# Fitting a nanobody to the helices of bacteriohemerythrin

How does a binder hold on to a helical surface where small greasy patches lie among charged side chains? It has to cover nonpolar carbon without leaving a buried charge unpaired. Our target, bacteriohemerythrin, poses this problem, and our binder is a nanobody.

Target sequence: MSGFDNPVPWVMIVILITIPYIHKKLTDRQFLSWNDDLSVGIEDIDHDHKRLINLINNLQTAVLYPAGESYERQALKDLIDYTVYHFDREEELMQKYDYPDFDAHQQTHKNMIEKVNNYVDRYESDSEEAIGELLKFLKIWLIKHIAGTDQEYSDHIKQKMAAE

Starting nanobody: QVQLVESGGGLVQPGGSLRLSCAASRSLFRFVEVGWYRQAPGKERESVASHELAFSPKYADSVKGRFTISRDNAKNTVYLQMNSLKPEDTAVYYCTTRAPQTSDLSWGQGTQVTVSS

Co-folded model of the target and the binder:
Amino acid sequence: MSGFDNPVPWVMIVILITIPYIHKKLTDRQFLSWNDDLSVGIEDIDHDHKRLINLINNLQTAVLYPAGESYERQALKDLIDYTVYHFDREEELMQKYDYPDFDAHQQTHKNMIEKVNNYVDRYESDSEEAIGELLKFLKIWLIKHIAGTDQEYSDHIKQKMAAE
Amino acid sequence: QVQLVESGGGLVQPGGSLRLSCAASRSLFRFVEVGWYRQAPGKERESVASHELAFSPKYADSVKGRFTISRDNAKNTVYLQMNSLKPEDTAVYYCTTRAPQTSDLSWGQGTQVTVSS
């Protein structure tokens, strides 16, 4: 009679538990999450950053769970559109408060858009890895942008507001 | 508001070439679409070429293979290279841009292109 000494049922139980768990952990790592440590203390800018995280996650979903190429392209168009909108808002704010490093910050926005253009060119040329590389770039870039360069200008703007 | 100023129009013989330029008063990085429209006498405006940021350009069937839209972001200038011109290409050509989060186009004042012997 097969009992607790047979390793086959126990190995199968471990496999059934482990595979879905590892798959979930790997999948969750591909998505960004907002947390309050990302706040720069400017309501409209924090709203834009939350929206950008959402749009990046929508594109990530479209890549992981394909519903057709037109959906993926629309998610990409929506993300690019909002990115340009957000950069315009940041730049207008920096100009309003005379941020001294405005030209350097604007150049980082231009460089980011150029990199996105290069990835989308490859995507339209049927490179299978282009969209995955773009998503990785966007996730890293957005977090570095929020935690670094956006803190620098937002600190300046908050200091100007406090000096009033 | 962006100001768009077209130049490079004129009189050209059939089979000739022209390059239209459009200088924008703001960085082209502020726009998610650039394009060219034309209006021949007695006709409605029609799209000739459009270029959504990051994506491939699109062209009207009547100009495919003959016209090329391009941009120089450093000069804030949009171009339309027009080759193998035909009399039916005679029109006022308008440069357009579209800002993010809107469907509205901004328009230049236009430049006349006349293809005639």

All structures and binding outcomes here are computed, and none is measured in a laboratory. Numbering runs sequentially along each chain and follows no antibody scheme. Each step makes one or two swaps in the template, meaning the best design so far, and is judged against it.

## CDR1 and CDR3 along the acidic stretch

Q: Step 1 combines R30K and S103P. The binder's R30 forms salt bridges with the target's D88 and E91, while S103 has no lasting contact. Is this a predicted gain, a loss, or neutral for binding?

A: A predicted gain, and both swaps enter the template. K30 keeps the same salt bridges and P103 makes no steady contact either, so the contacts do not explain the result. Neither swap can take the credit alone.

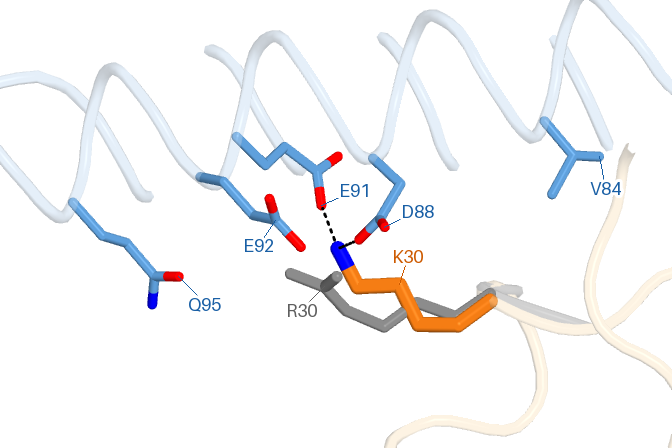
R30K near the target's D88 and E91, with the old side chain gray, the new one orange and target residues blue. Each close-up shows one of several predicted models, with close polar atoms joined by dashes; the discussion ignores those that don't recur across predictions.

Q: Step 2 is P100K. This CDR3 proline rests against the target's D81, V84 and Y85. Could the swap cost the binder some of its predicted grip?

A: Yes, the predicted grip loosens greatly, and no reliable pose emerges. Lysine might seem a good partner for D81, but the spot probably favors proline's compact ring and constrained backbone.

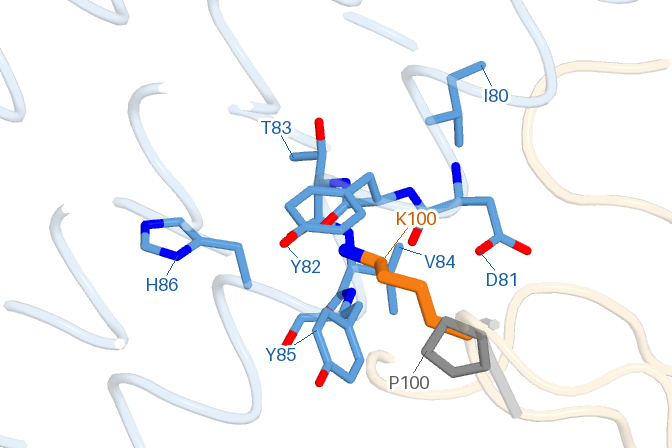
P100K laid onto the template's pose, beside the target's D81, V84 and Y85.

## CDR2 and the nonpolar patch

Q: Step 3 is F55L. The binder's ring lies against the target's R73, L76, K77, I80, V120 and E124. Will leucine let it engage more strongly in the prediction?

A: No, predicted binding is about as strong, and the template stands. L55 only grazes the target's R73, V120 and E124. The binder's A54 moves from N117 and V120 toward K77, and its S56 loses a backbone hydrogen bond to E124. The contacts do not explain why this costs so little.

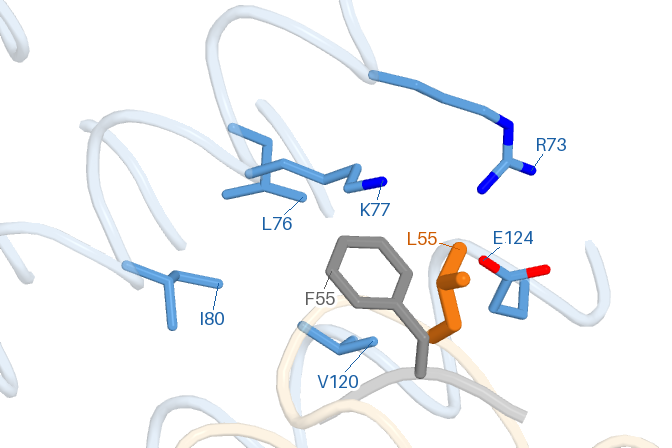
F55L among the target's R73, L76, K77, I80, V120 and E124.

Q: Step 4 pairs L53R with F55N. The binder's L53 touches the target's I80 and I113, and F55 covers the patch around L76 and V120. How does predicted binding compare with the template's?

A: It is predicted to be far worse, with no dependable pose. Both swaps bring polar groups to nonpolar surface, which plausibly costs hydration with little in return, though we cannot divide the blame.

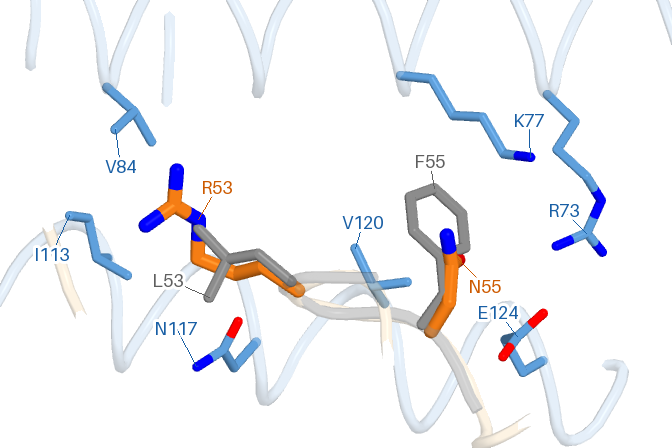
L53R and F55N laid onto the template's pose, near the target's K77, I113 and V120.

## CDR1 and the base and tip of CDR3

Q: Step 5 combines F29S and Q101R. The binder's F29 leans on the target's K110 and I113. Its Q101 hydrogen-bonds to D81 through both backbone and side chain, and lies against Y82 and Y85. With these swaps, would the modelled hold be firmer?

A: No, the modelled hold is much weaker. S29 merely brushes the target's V84. R101 keeps the backbone bond and the tyrosine contacts but loses the side-chain bond, and the binder's V32 leaves D81. Either swap could be responsible, and a positive charge near D81 evidently does not guarantee a salt bridge.

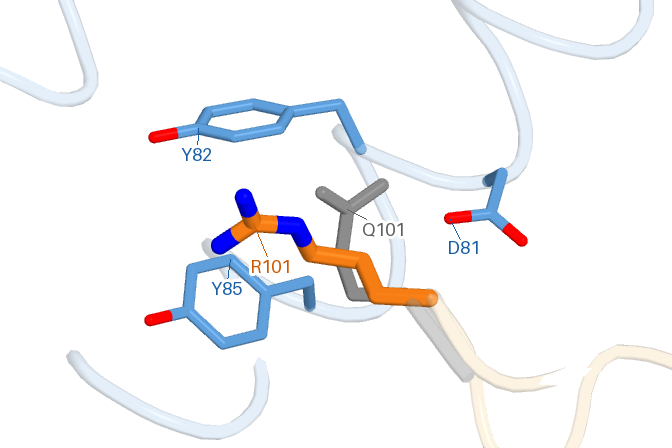
Q101R beside the target's D81, Y82 and Y85.

Q: Step 6 is R98Y. This CDR3 arginine forms a salt bridge with the target's D81. Should we expect a gain, a loss, or no change in binding?

A: A large predicted loss, and the complex cannot be placed with confidence. Tyrosine carries no positive charge, so D81 probably lacks a counter-charge as the binder covers it.

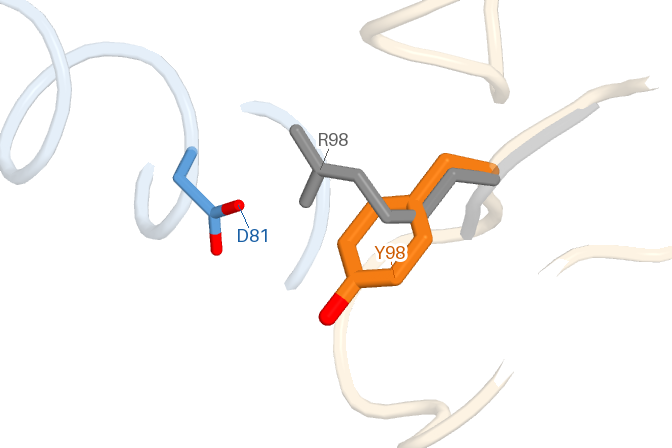
R98Y laid onto the template's pose, next to the target's D81.

Q: Step 7 is F29M, replacing the ring that meets the target's K110 and I113. Could it weaken the predicted grip?

A: No, the predicted grip stays about the same, and the template keeps F29. M29 makes only a glancing contact with the target's V84, which suggests that the ring's packing is dispensable.

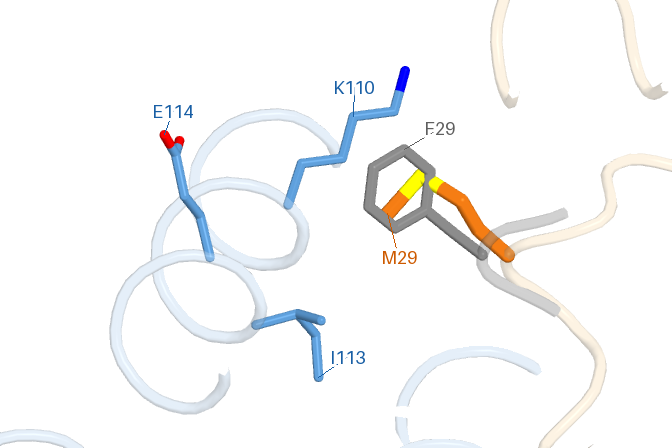
F29M with the target's K110, I113 and E114.

Q: Step 8 is P100L, at the proline that meets the target's D81, V84 and Y85. Will the binder be predicted to engage more strongly?

A: No, much less strongly, and the prediction settles on no trustworthy pose. Leucine fares like lysine despite being nonpolar, which points toward size or backbone shape as the difficulty.

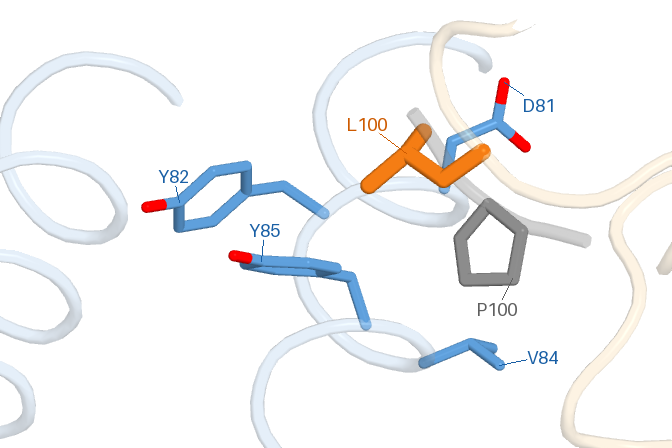
P100L beside the target's D81, Y82, V84 and Y85.

## Positions across the three loops

Q: Step 9 joins F29M to E52Q. The binder's F29 contacts the target's K110 and I113, and its E52 forms a salt bridge with K77. How does the variant compare in computed binding?

A: Computed binding is comparable, and neither swap is kept. M29 skims the target's V84 and I113, while Q52 has no stable partner. Since F29M alone is also neutral, the salt bridge seems to contribute little.

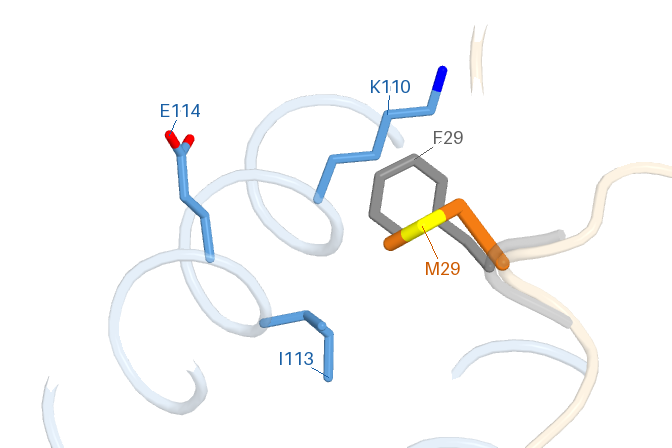
F29M, here made together with E52Q, with the target's K110, I113 and E114.

Q: Step 10 combines F31Y and P100L. The binder's F31 just reaches the target's V84, and P100 sits on D81, V84 and Y85. Would this pair give a firmer predicted hold?

A: No, the predicted hold is far weaker, without a credible pose. P100L does this by itself, so we learn only that F31Y does not rescue it.

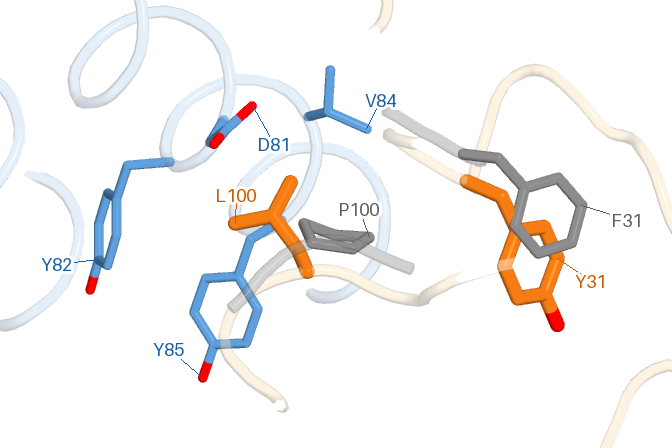
F31Y and P100L with the target's D81, Y82, V84 and Y85.

Q: Step 11 is Q101D. The glutamine hydrogen-bonds to the target's D81 and nestles against Y82 and Y85. Gain, loss, or neutral for predicted binding?

A: A large predicted loss. D101 gives up the hydrogen bonds and hardly reaches the tyrosines. Farther off, the binder's E52 loses the target's K77, F55 loses V120, and R98 moves near the like-charged K77. A shorter, negative side chain that cannot donate a hydrogen bond is probably a poor neighbor for D81.

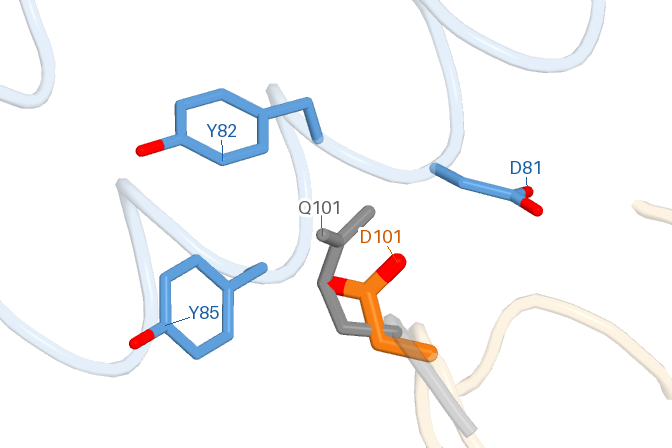
Q101D near the target's D81, Y82 and Y85.

Q: Step 12 pairs V32I with P100A. Both original residues touch the target's D81 and V84, and the proline also meets Y85. Could the modelled grip suffer?

A: Yes, the modelled grip loosens sharply. A100 keeps proline's contacts, while I32 trades the target's V84 for I80. The binder's L53 loses I80, and R98 loses its salt bridge to D81. A bulkier I32, a more flexible CDR3, or both may disturb these neighbors.

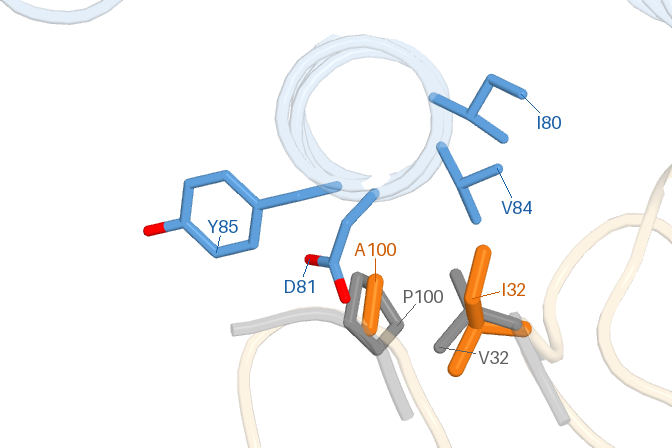
V32I and P100A beside the target's I80, D81, V84 and Y85.

Q: Step 13 combines F55Y and P100I. The binder's F55 covers the patch around the target's L76 and V120, and P100 lies on D81, V84 and Y85. Will predicted engagement be stronger?

A: No, it is predicted to be far weaker, and no convincing pose is found. Earlier steps make the loss of proline a likely cause, leaving the effect of tyrosine unknown.

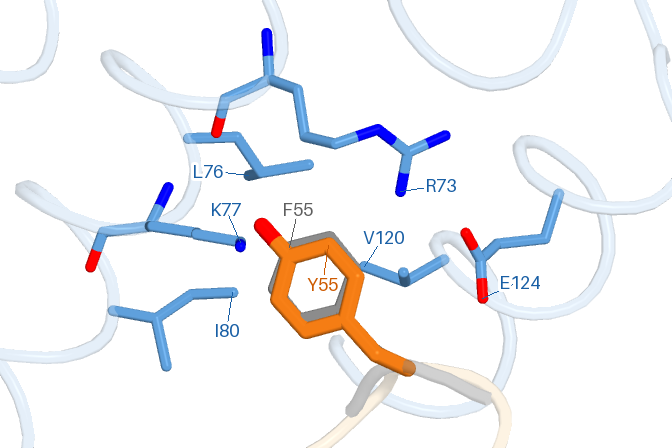
F55Y laid onto the template's pose, among the target's L76, K77, I80 and V120.

## CDR2 and its surroundings

Q: Step 14 is F55Q, at the ring spanning the target's R73, L76, K77, I80, V120 and E124. How does predicted binding compare with the template's?

A: Predicted binding is far worse. Q55 hydrogen-bonds to the backbone of the target's R73, but the packing is gone. The binder's A54 slips from N117 to L76, S56 loses its backbone bond to E124, and R98 replaces K58 near the like-charged K77. Given that leucine is tolerated, this position seems to need nonpolar character more than an aromatic ring.

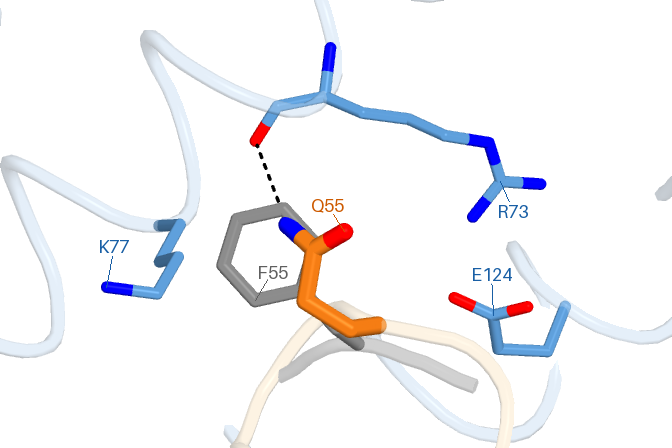
F55Q with the template laid onto the new pose, near the target's R73, K77 and E124.

Q: Step 15 is A54V. The alanine touches the target's N117 and V120, and its backbone hydrogen-bonds to N117. With valine there, would the computed hold be firmer?

A: Yes, the computed hold is firmer, and V54 joins the template. It retains the packing on the target's N117 and V120 and adds I80 and V116, while the binder's L53 and F55 let go of I80. Valine probably fills a nonpolar hollow that alanine leaves partly empty.

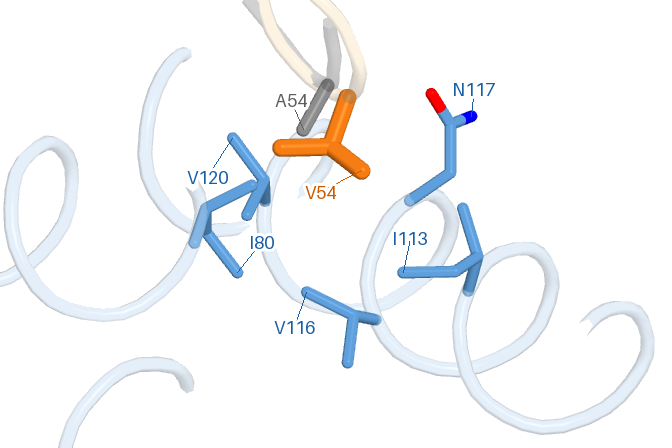
A54V among the target's I80, V116, N117 and V120.

Q: Step 16 pairs K30R with F55I. The binder's K30 forms salt bridges with the target's D88 and E91, and F55 lies on R73, L76, K77, V120 and E124. Is the predicted effect a gain, a loss, or neutral?

A: A large predicted loss. R30 pairs with the target's D88 alone, and I55 scarcely reaches E124. The binder's L53 loses I113, and V54 loses V116 and N117. Isoleucine's branch near the backbone may unseat CDR2, but the effects of the two swaps cannot be separated.

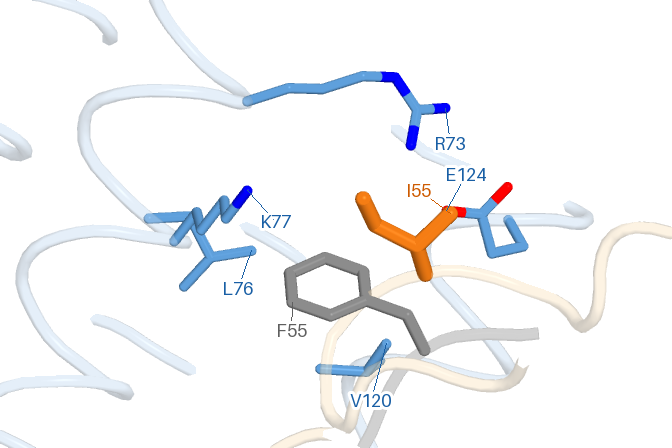
F55I with the target's R73, L76, K77, V120 and E124.

Q: Step 17 is V54L. The valine sits against the target's I80, V116, N117 and V120. Could leucine cost some predicted grip?

A: Yes, the predicted grip loosens greatly. Yet L54 keeps those contacts and adds the target's I113, and the binder's F55 regains I80. The contacts do not account for the loss, though leucine may overfill a hollow that suits valine.

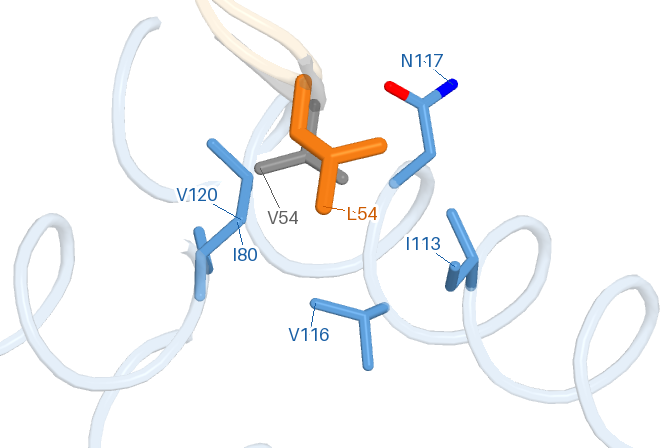
V54L among the target's I80, I113, V116, N117 and V120.

Q: Step 18 is E52D, shortening the side chain that forms a salt bridge with the target's K77. Will the binder be predicted to engage more strongly?

A: Yes, it is predicted to engage more strongly, and D52 is kept. It only brushes the target's K77, while the binder's F29 gains a contact with E114. As with E52Q, the salt bridge looks expendable, but the contacts offer no clear reason for the gain.

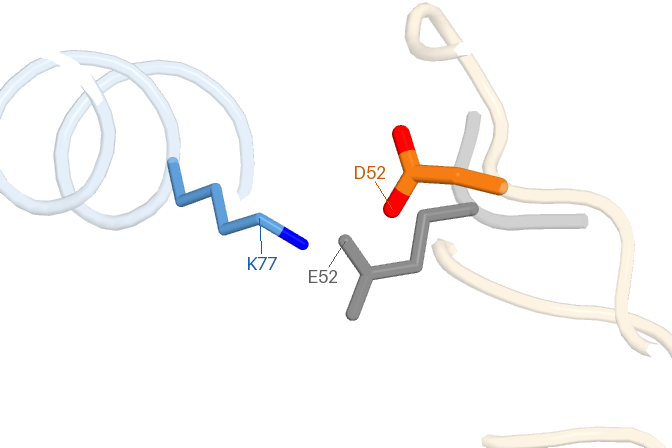
E52D beside the target's K77.

## What this target asks of a binder

The best design carries R30K, E52D, A54V and S103P. It is predicted to bind far better than the starting nanobody, with a confidently modelled interface.

Final nanobody: QVQLVESGGGLVQPGGSLRLSCAASRSLFKFVEVGWYRQAPGKERESVASHDLVFSPKYADSVKGRFTISRDNAKNTVYLQMNSLKPEDTAVYYCTTRAPQTPDLSWGQGTQVTVSS

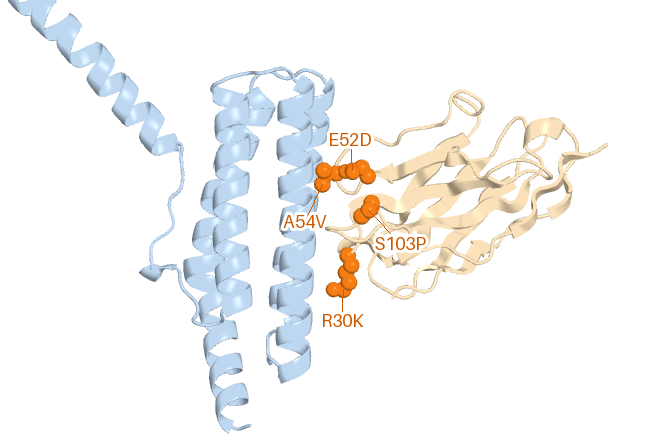
The whole final complex, with the target pale blue, the binder pale orange and the side chains that differ from the start as orange spheres.

Around the target's D81, the predictions favor keeping CDR3's contacts intact: R98 for the salt bridge, P100 against V84 and Y85, and Q101 for hydrogen bonding. Every variant that alters one of these fares far worse.

On the nonpolar patch, they favor a closely fitted CDR2. Binder position 54 does best with valine, ahead of alanine and leucine. Position 55 suits phenylalanine and tolerated leucine while position 54 was still alanine. Flanking them in the final model, L53 covers the target's I113 and S56 hydrogen-bonds to E124.

At the edges, the favored design offers K30 to the target's D88 and E91, and R26 to E92, although neither contribution is tested alone. Binder position 29 accepts methionine, and position 52 does better with aspartate than with a salt-bridging glutamate.

The predictions argue against replacing P100, removing the charge of R98, putting an acid at 101, making 55 polar, or enlarging 54 to leucine. More contacts alone do not promise better predicted binding.